# Tuning a nanobody against a clostridial DnaJ domain protein

The nanobody covered a patch formed by helices and their connecting loop on a DnaJ domain-containing protein from Clostridia. This surface combined tryptophans and a phenylalanine with several arginines and a glutamate. All structures and binding effects described here were computed, not measured.

Target sequence: MPNPFETLGIDRAADRKAIHQAYRSLARRWHPDRFAAGPERAWAEGRMVEINSAYAECLRLAGSPSLEEESALADAEQLLRDNQPMHARRLLMGMAGRCPQWNYLFGRALSMLNEHEKAATYLGVAARQRPDNVEYARAYQEAEGKLYASRKHAFRRIFARGG

Starting nanobody: QVQLQESGGGLVQAGGSLRLSCAASGSSIRNLIVGWYRQAPGKQREFVAISDSVSAVYAGSVKGRFTISRDNAKNTVYLQMNSLEPEDTAVYYCNVRTDDGSYWGQGTQVTVSA

Co-folded model of the target and the binder:
């Protein structure tokens, strides 16, 4: 299945309200009854199937992970606590599902590997997906701070060489 | 309200090519469903091509010969018609669909001579 958030035309960090709003708009636009019988209605029916599947998947990803996903996420978190971010990254990259907790743990792994721009990207997604999650917000703010410090450091090196 | 103005029709010999244009105003076509339909004398309007931003579908009689496209910067829909046949002779209409309605142009005549 393609990225369901792209199918709905919304950000990967979209909350349930945004997912519902995107679905309602696409369902109105693509409703097969708006198309004459024949190839165009068949095309619209196919698009509606894709939209309905994407909607269900977006809601699932905005919700809780499966039991198997929970176990893999717990293992990845433990690897991070054990200072093994490369192993955690490898484990997370092998998962099919990328729920908010996945984005958070993947971003944490990237931060520990000093990939600050990518870390801020994934942690930002997690924080937007779960705006009430204090830890996700904290991790995102920390990653942005590290990214800023990294850019400020590079800036000072450039001016020091020119200066 | 979306307003549509077709152009590019005319007389062409069989085997020739034409490119129809449909300039839209009143709304951006960027995320809209756009299409082309045609009506030959004495016949009902028939489907030619329809597309969204990622895919398109064509009537069987034009598949492989016609291509629908758009230029979002010019807010214009196109129909490239190749390998034209006398059976393609018709008035061609541009169509744009929004969440709330369906809008049509005035039509442009295409005539394909043997």
């Amino acid at each position: 299945m393609p990225n369901p958030f792209e199918t709905l035309g919304i950000d990967r960090a979209a909350d349930r309200k945004a997912i519902h709003q995107a679905y309602r708009s696409l369902a109105r636009r693509w409703h097969p009854d708006r198309f004459a019988a024949g190839p165009e209605r068949a095309w619209a029916e196919g698009r509606m199937v894709e939209i309905n599947s994407a909607y269900a998947e977006c809601l699932r990803l905005a919700g809780s992970p499966s039991l198997e996903e929970e176990s893999a996420l717990a293992d990845a978190e433990q690897l991070l606590r054990d200072n093994q971010p490369m192993h955690a990254r490898r484990l997370l990259m092998g998962m099919a599902g990328r729920c908010p907790q996945w984005n958070y743990l993947f971003g944490r792994a990237l931060s520990m590997l000093n990939e600050h721009e990518k870390a801020a990207t994934y942690l930002g997604v997690a924080a937007r997906q779960r705006p009430d999650n204090v830890e996700y917000a904290r991790a995102y703010q920390e990653a942005e701070g590290k990214l800023y410090a990294s850019r400020k450091h590079a800036f000072r090196r450039i001016f020091a060489r020119g200066g | 309200q979306v307003q549509l103005q077709e152009s590019g029709g005319g007389l062409v010999q069989a085997g020739g090519s034409l490119r129809l244009s449909c300039a839209a105003s009143g709304s951006s076509i960027r995320n809209l469903i756009v299409g082309w339909y045609r009506q030959a004398p004495g016949k009902q309007r028939e489907f030619v091509a329809i597309s969204d931003s990622v895919s398109a579908v064509y009537a069987g009689s034009v598949k492989g010969r016609f291509t629908i496209s758009r230029d979002n910067a010019k807010n214009t829909v196109y129909l490239q018609m190749n390998s034209l046949e006398p059976e393609d002779t018709a008035v061609y209409y541009c169509n744009v669909r929004t969440d709330d309605g369906s809008y049509w142009g005035q039509g442009t005549q295409v005539t394909v001579s043997a």

Numbering runs sequentially along each chain rather than by an antibody scheme. Each round changed the parent sequence, meaning the best design up to that point, and was judged against it.

## Round 1: T98N

In CDR3, T98 made a backbone hydrogen bond to target R34. For T98N, the model expected binding to hold, and the parent sequence stayed. Asparagine kept the bond, presumably because a main-chain contact depends little on the side chain.

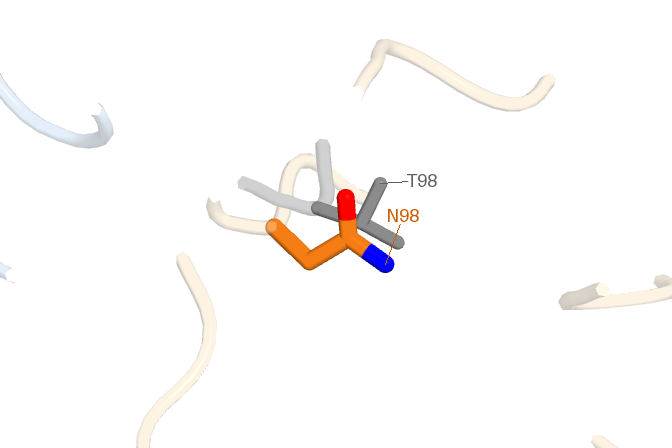
T98N is shown with the old side chain gray and the new one orange; target residues, blue in other close-ups, are too distant to appear. Each close-up shows one of several predicted models, with close polar atoms joined by dashes; the description keeps to bonds found in a majority of the models.

## Round 2: S51F

S51 in CDR2 only grazed target W43. S51F rendered the binder less potent in the prediction and was dropped. The variant could not be placed reliably, so a lack of room for the ring was only a guess.

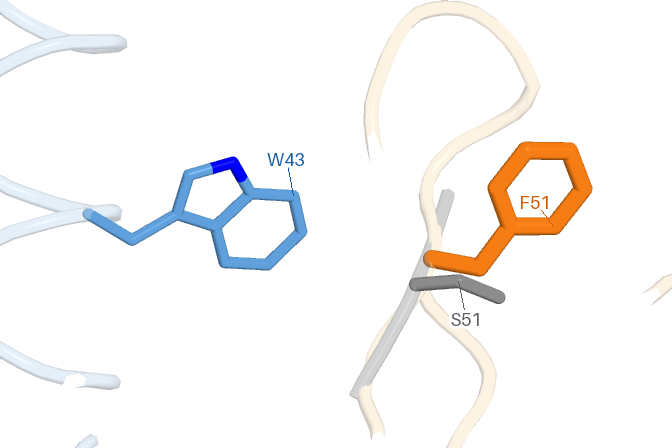
S51F is shown beside target W43.

## Round 3: R97T

R97 in CDR3 hydrogen-bonded to the target's R34 backbone, lay against its F35 and formed a salt bridge with its E40. In the computational screen, R97T was predicted to weaken binding severely and was rejected. No trustworthy complex emerged, but threonine was probably too short to span those partners.

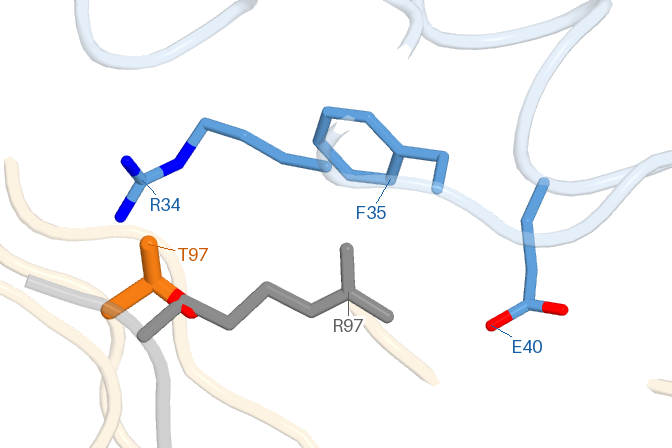
R97T is shown with target R34, F35 and E40.

## Round 4: I33W and D52Y

I33 in CDR1 nestled among target R29, W30, F35 and W43, while D52 in CDR2 touched both tryptophans and paired with target R47. Checked in silico, I33W with D52Y looked like a major downgrade and was discarded. The binding geometry was unresolved. Crowding or the loss of aspartate's charge could have been responsible, and neither change could be blamed alone.

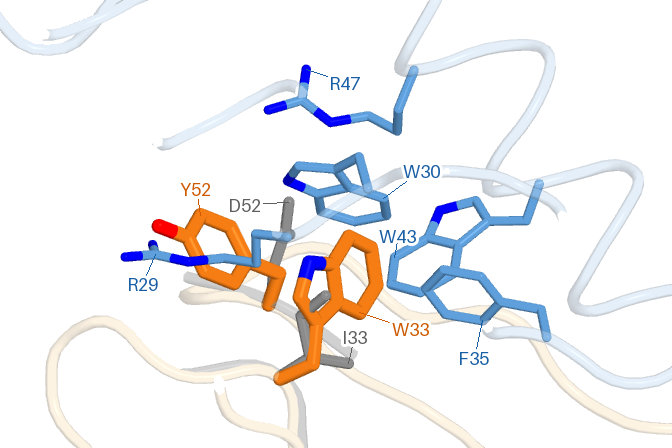
I33W and D52Y are laid onto the earlier design's pose, with target R29, W30, F35, W43 and R47.

## Round 5: G101D

G101 in CDR3 made a backbone hydrogen bond to target R34. The G101D form was predicted to grip the target more tightly and became the parent sequence. D101 kept the same bond and added no direct contact. Its negative charge may have suited the arginine-rich surroundings, and in this new parent, binder D99 and D100 both paired with target R28.

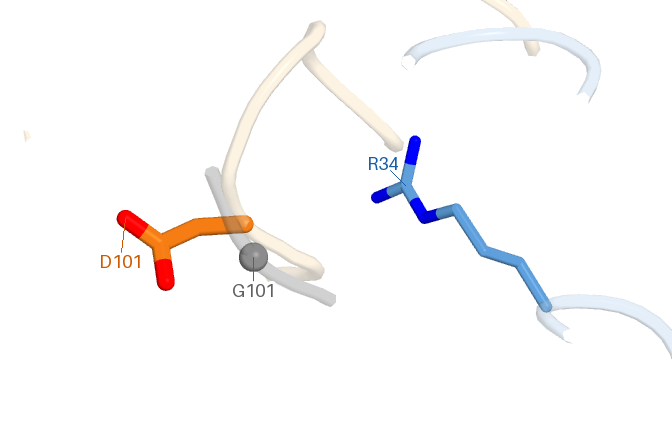
G101D is shown beside target R34.

## Round 6: R97A and D101R

Binder R97 still contacted the target's R34 backbone and F35, though no longer E40, and D101 had its backbone bond to R34. For R97A with D101R, the model expected binding to fall steeply, so neither was kept. No dependable pose was found. Truncating R97 and adding positive charge near target arginines were both plausible causes, which this round could not separate.

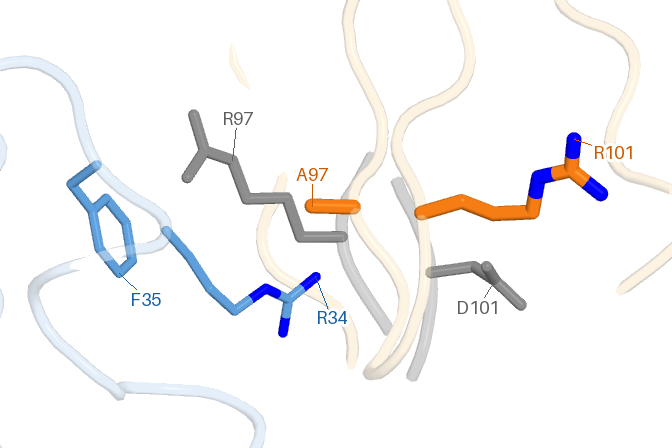
R97A and D101R are shown with target R34 and F35.

## Round 7: D52Q

Binder D52 rested against target W30 and W43 and formed a salt bridge with R47. As modelled, D52Q rendered the binder less potent, and aspartate stayed. Glutamine still touched both tryptophans but lost the bridge, and binder D99 also lost its pairing with target R28. The charge at position 52 therefore seemed to matter beyond packing.

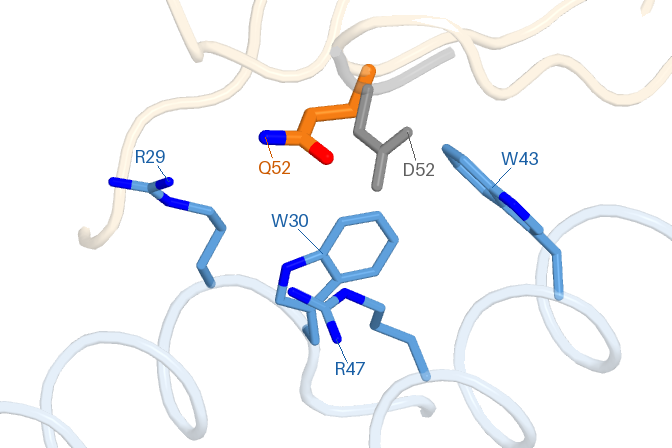
D52Q is shown with target R29, W30, W43 and R47.

## Round 8: R97Q

R97Q put a fairly long, neutral side chain where arginine met the target's R34 backbone and F35. The screen predicted much weaker binding, and the change was rejected. With no reliable structure to inspect, I could only infer that glutamine, like threonine, failed to replace arginine's reach and flat, hydrogen-bonding guanidinium group.

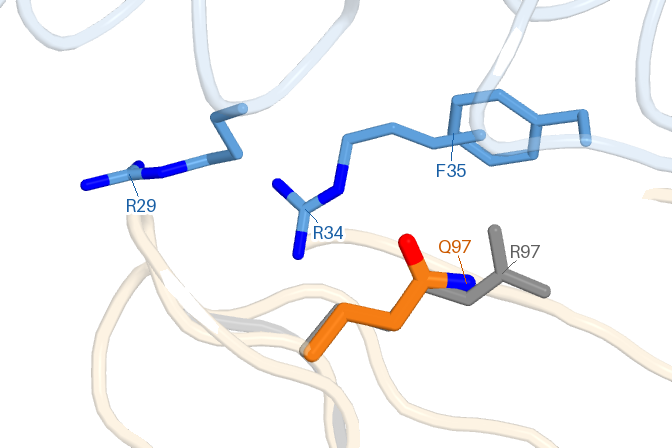
R97Q is shown with target R29, R34 and F35.

## Round 9: S51Y

S51Y replaced the CDR2 serine that brushed target W43. Checked in silico, it looked like a downgrade and was set aside. Tyrosine made hardly any contact with W43 either, so the interface did not explain the loss. Together with S51F, this suggested that the nanobody itself accommodated a large ring poorly here.

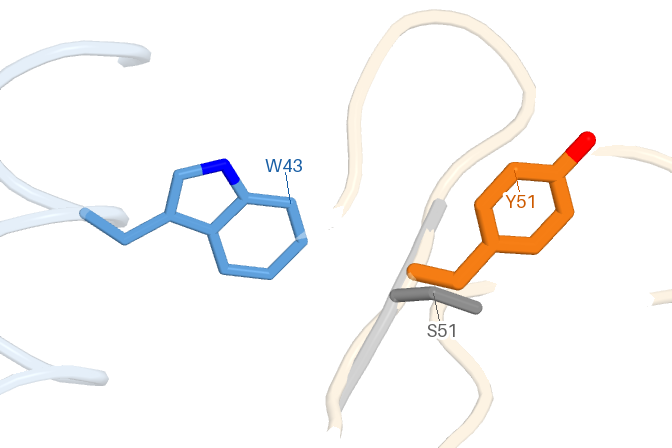
S51Y is shown beside target W43.

## Round 10: D99I

D99 in CDR3 lay against target S25 and R28, hydrogen-bonding to S25 and forming salt bridges with R28 and R29. The D99I form was expected to grip less tightly and was not kept. Isoleucine touched R28 and made a backbone bond to target R34, while binder I50 gained contact with target E40. The likely cost was electrostatic, since D99's bridges vanished along with the one from binder D100 to R28.

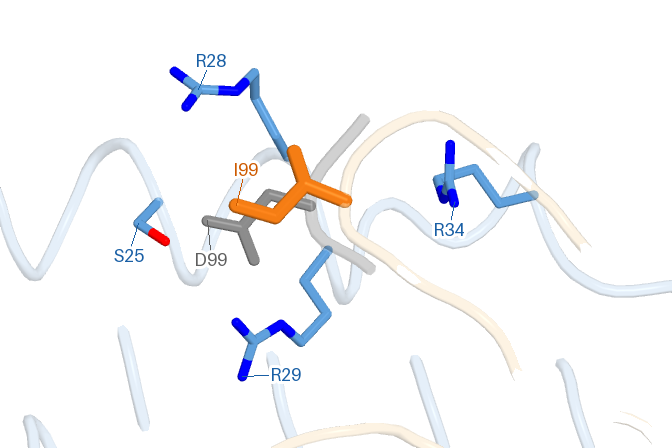
D99I is shown with target S25, R28, R29 and R34.

## Round 11: I50Y

I50 in CDR2 sat against target F35 and W43. For I50Y, the model expected binding to hold, leaving the parent sequence unchanged. Tyrosine kept those contacts and reached target E40. However, binder I33 lost target F35, framework F47 lost target P39, and binder R97 came close to the like-charged target R34, so gains and losses may have cancelled.

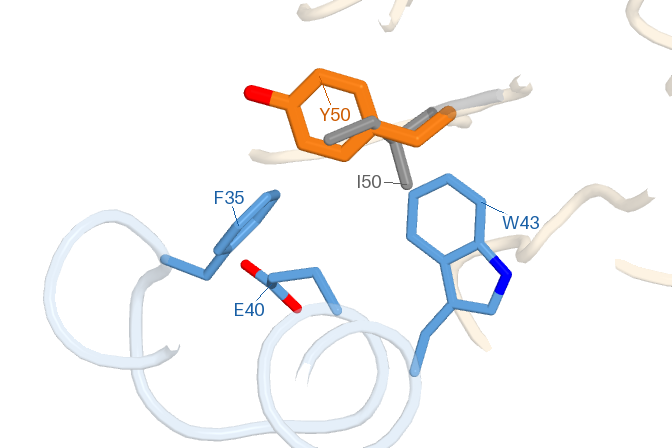
I50Y is shown with target F35, E40 and W43.

## Round 12: D99T

D99T put a small polar residue in place of the aspartate that engaged target S25, R28 and R29. It rendered the binder less potent in the calculation and was dropped. Threonine touched R28, hydrogen-bonded to R29 and made a backbone bond to target R34. Since both neutral replacements lost ground, the negative charge was probably what counted.

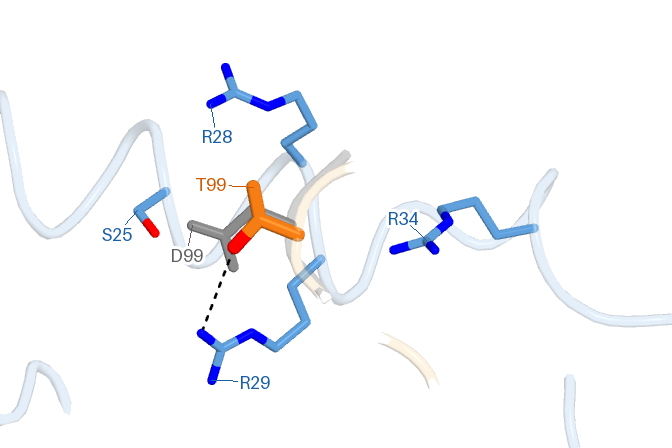
D99T is shown with target S25, R28, R29 and R34.

## Round 13: D101E

Binder D101 contacted target R34 through a backbone hydrogen bond. In the screen, D101E was predicted to leave binding about the same, and aspartate was retained. Glutamate preserved the bond, and binder D99 gained packing against target R29. Either acid apparently served, consistent with charge mattering more than length.

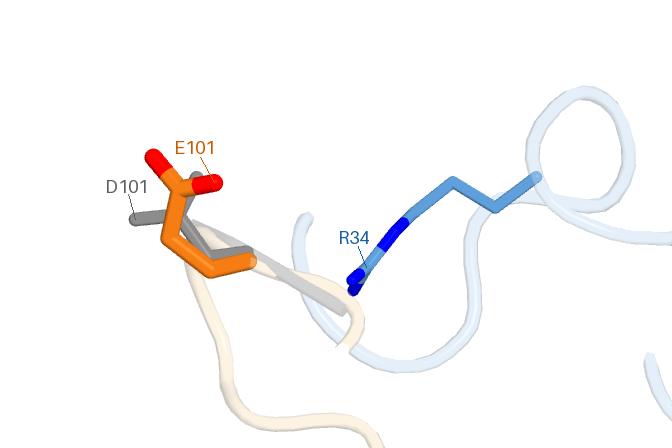
D101E is shown beside target R34.

## Round 14: S55L

S55 in CDR2 hydrogen-bonded to target W43. Checked in silico, S55L looked like a severe downgrade and was rejected. The model settled on no convincing arrangement. Leucine lacks a hydroxyl and is bulkier, so it may have both broken the bond and crowded the tryptophan.

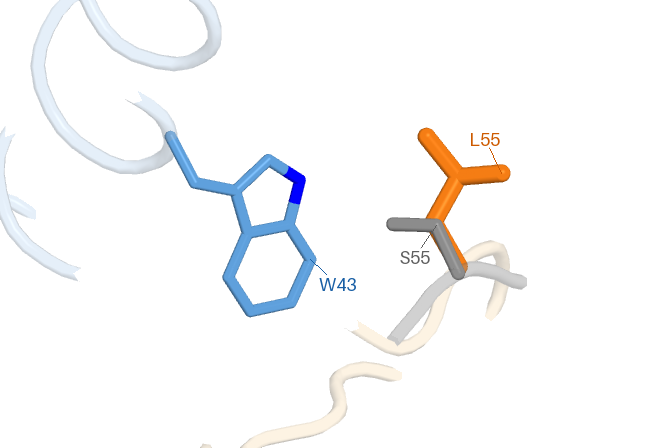
S55L is shown beside target W43.

## Round 15: L32T

L32 in CDR1 made only glancing contact with target R29. The L32T form was predicted to grip more tightly and became the parent sequence. Threonine had no persistent target contact, although binder I50 now touched target E40. The contacts gave no clear explanation, and an indirect effect on loop shape was one possibility.

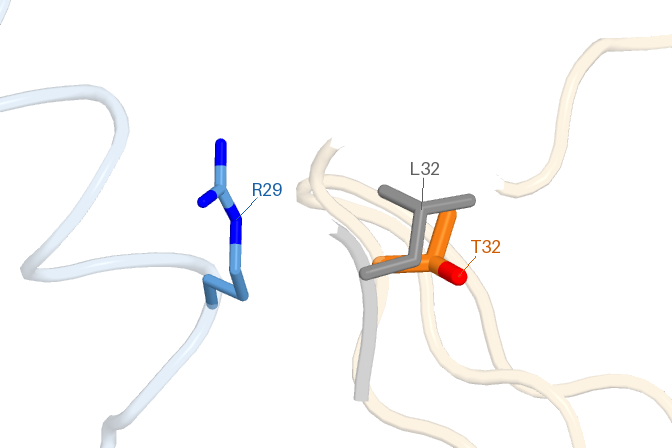
L32T is shown beside target R29.

## Round 16: I50T and S102D

Binder I50 lay against target F35, E40 and W43, while S102 in CDR3 scarcely reached target R34. For I50T with S102D, the model expected binding to rise, and both were carried forward.

T50 gave up F35 but kept its other partners and hydrogen-bonded to E40, while D102 formed a salt bridge with R34. Binder V57 gained contact with target P39 and E40, binder R97 regained its E40 bridge, and framework F47 lost P39. Better polar pairing probably helped, but neither change was tested alone.

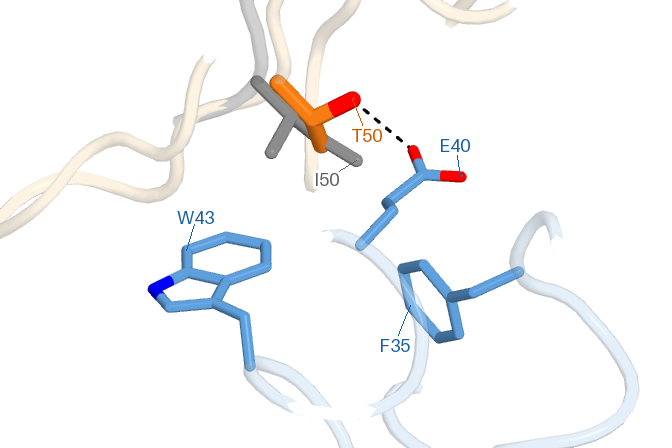
I50T is shown with target F35, E40 and W43.

## The resulting design

The best design combined L32T, I50T, G101D and S102D. It was predicted to bind far better than the starting nanobody, with a confidently modelled interface.

Final sequence: QVQLQESGGGLVQAGGSLRLSCAASGSSIRNTIVGWYRQAPGKQREFVATSDSVSAVYAGSVKGRFTISRDNAKNTVYLQMNSLEPEDTAVYYCNVRTDDDDYWGQGTQVTVSA

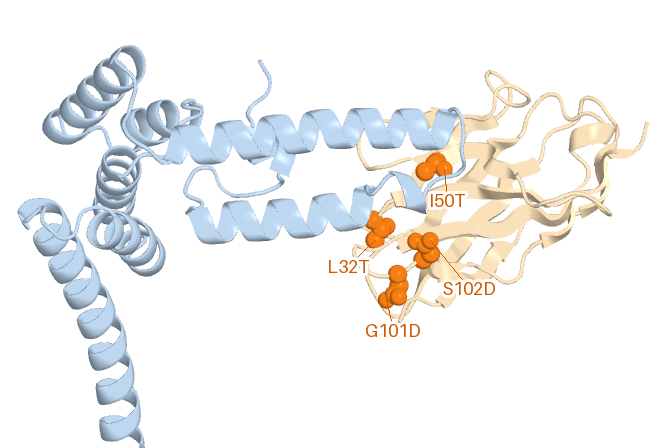
The whole final complex is shown with the target pale blue, the binder pale orange and the side chains that differ from the start as orange spheres.

## What this target wants from a binder

The predictions favored an acidic CDR3 facing the target's arginines. In the final model, binder D99 paired with target R29, D100 with R28 and D102 with R34. Either acid had served at position 101. The exception was binder R97, where arginine linked the target's R34 backbone, F35 and E40, and every variant lacking it fared far worse.

Around the target's aromatic patch, the favored design kept modestly sized side chains: hydrophobic I33 and V57 for packing, acidic D52 for target R47, and the S55 hydroxyl for target W43. Binder T50 and framework Y37 offered hydrogen bonds to target E40, and threonine was preferred to leucine at binder position 32.

The predictions argued against replacing R97, neutralizing D52 or D99, or adding bulk through aromatic rings at 51, leucine at 55, or I33W combined with D52Y.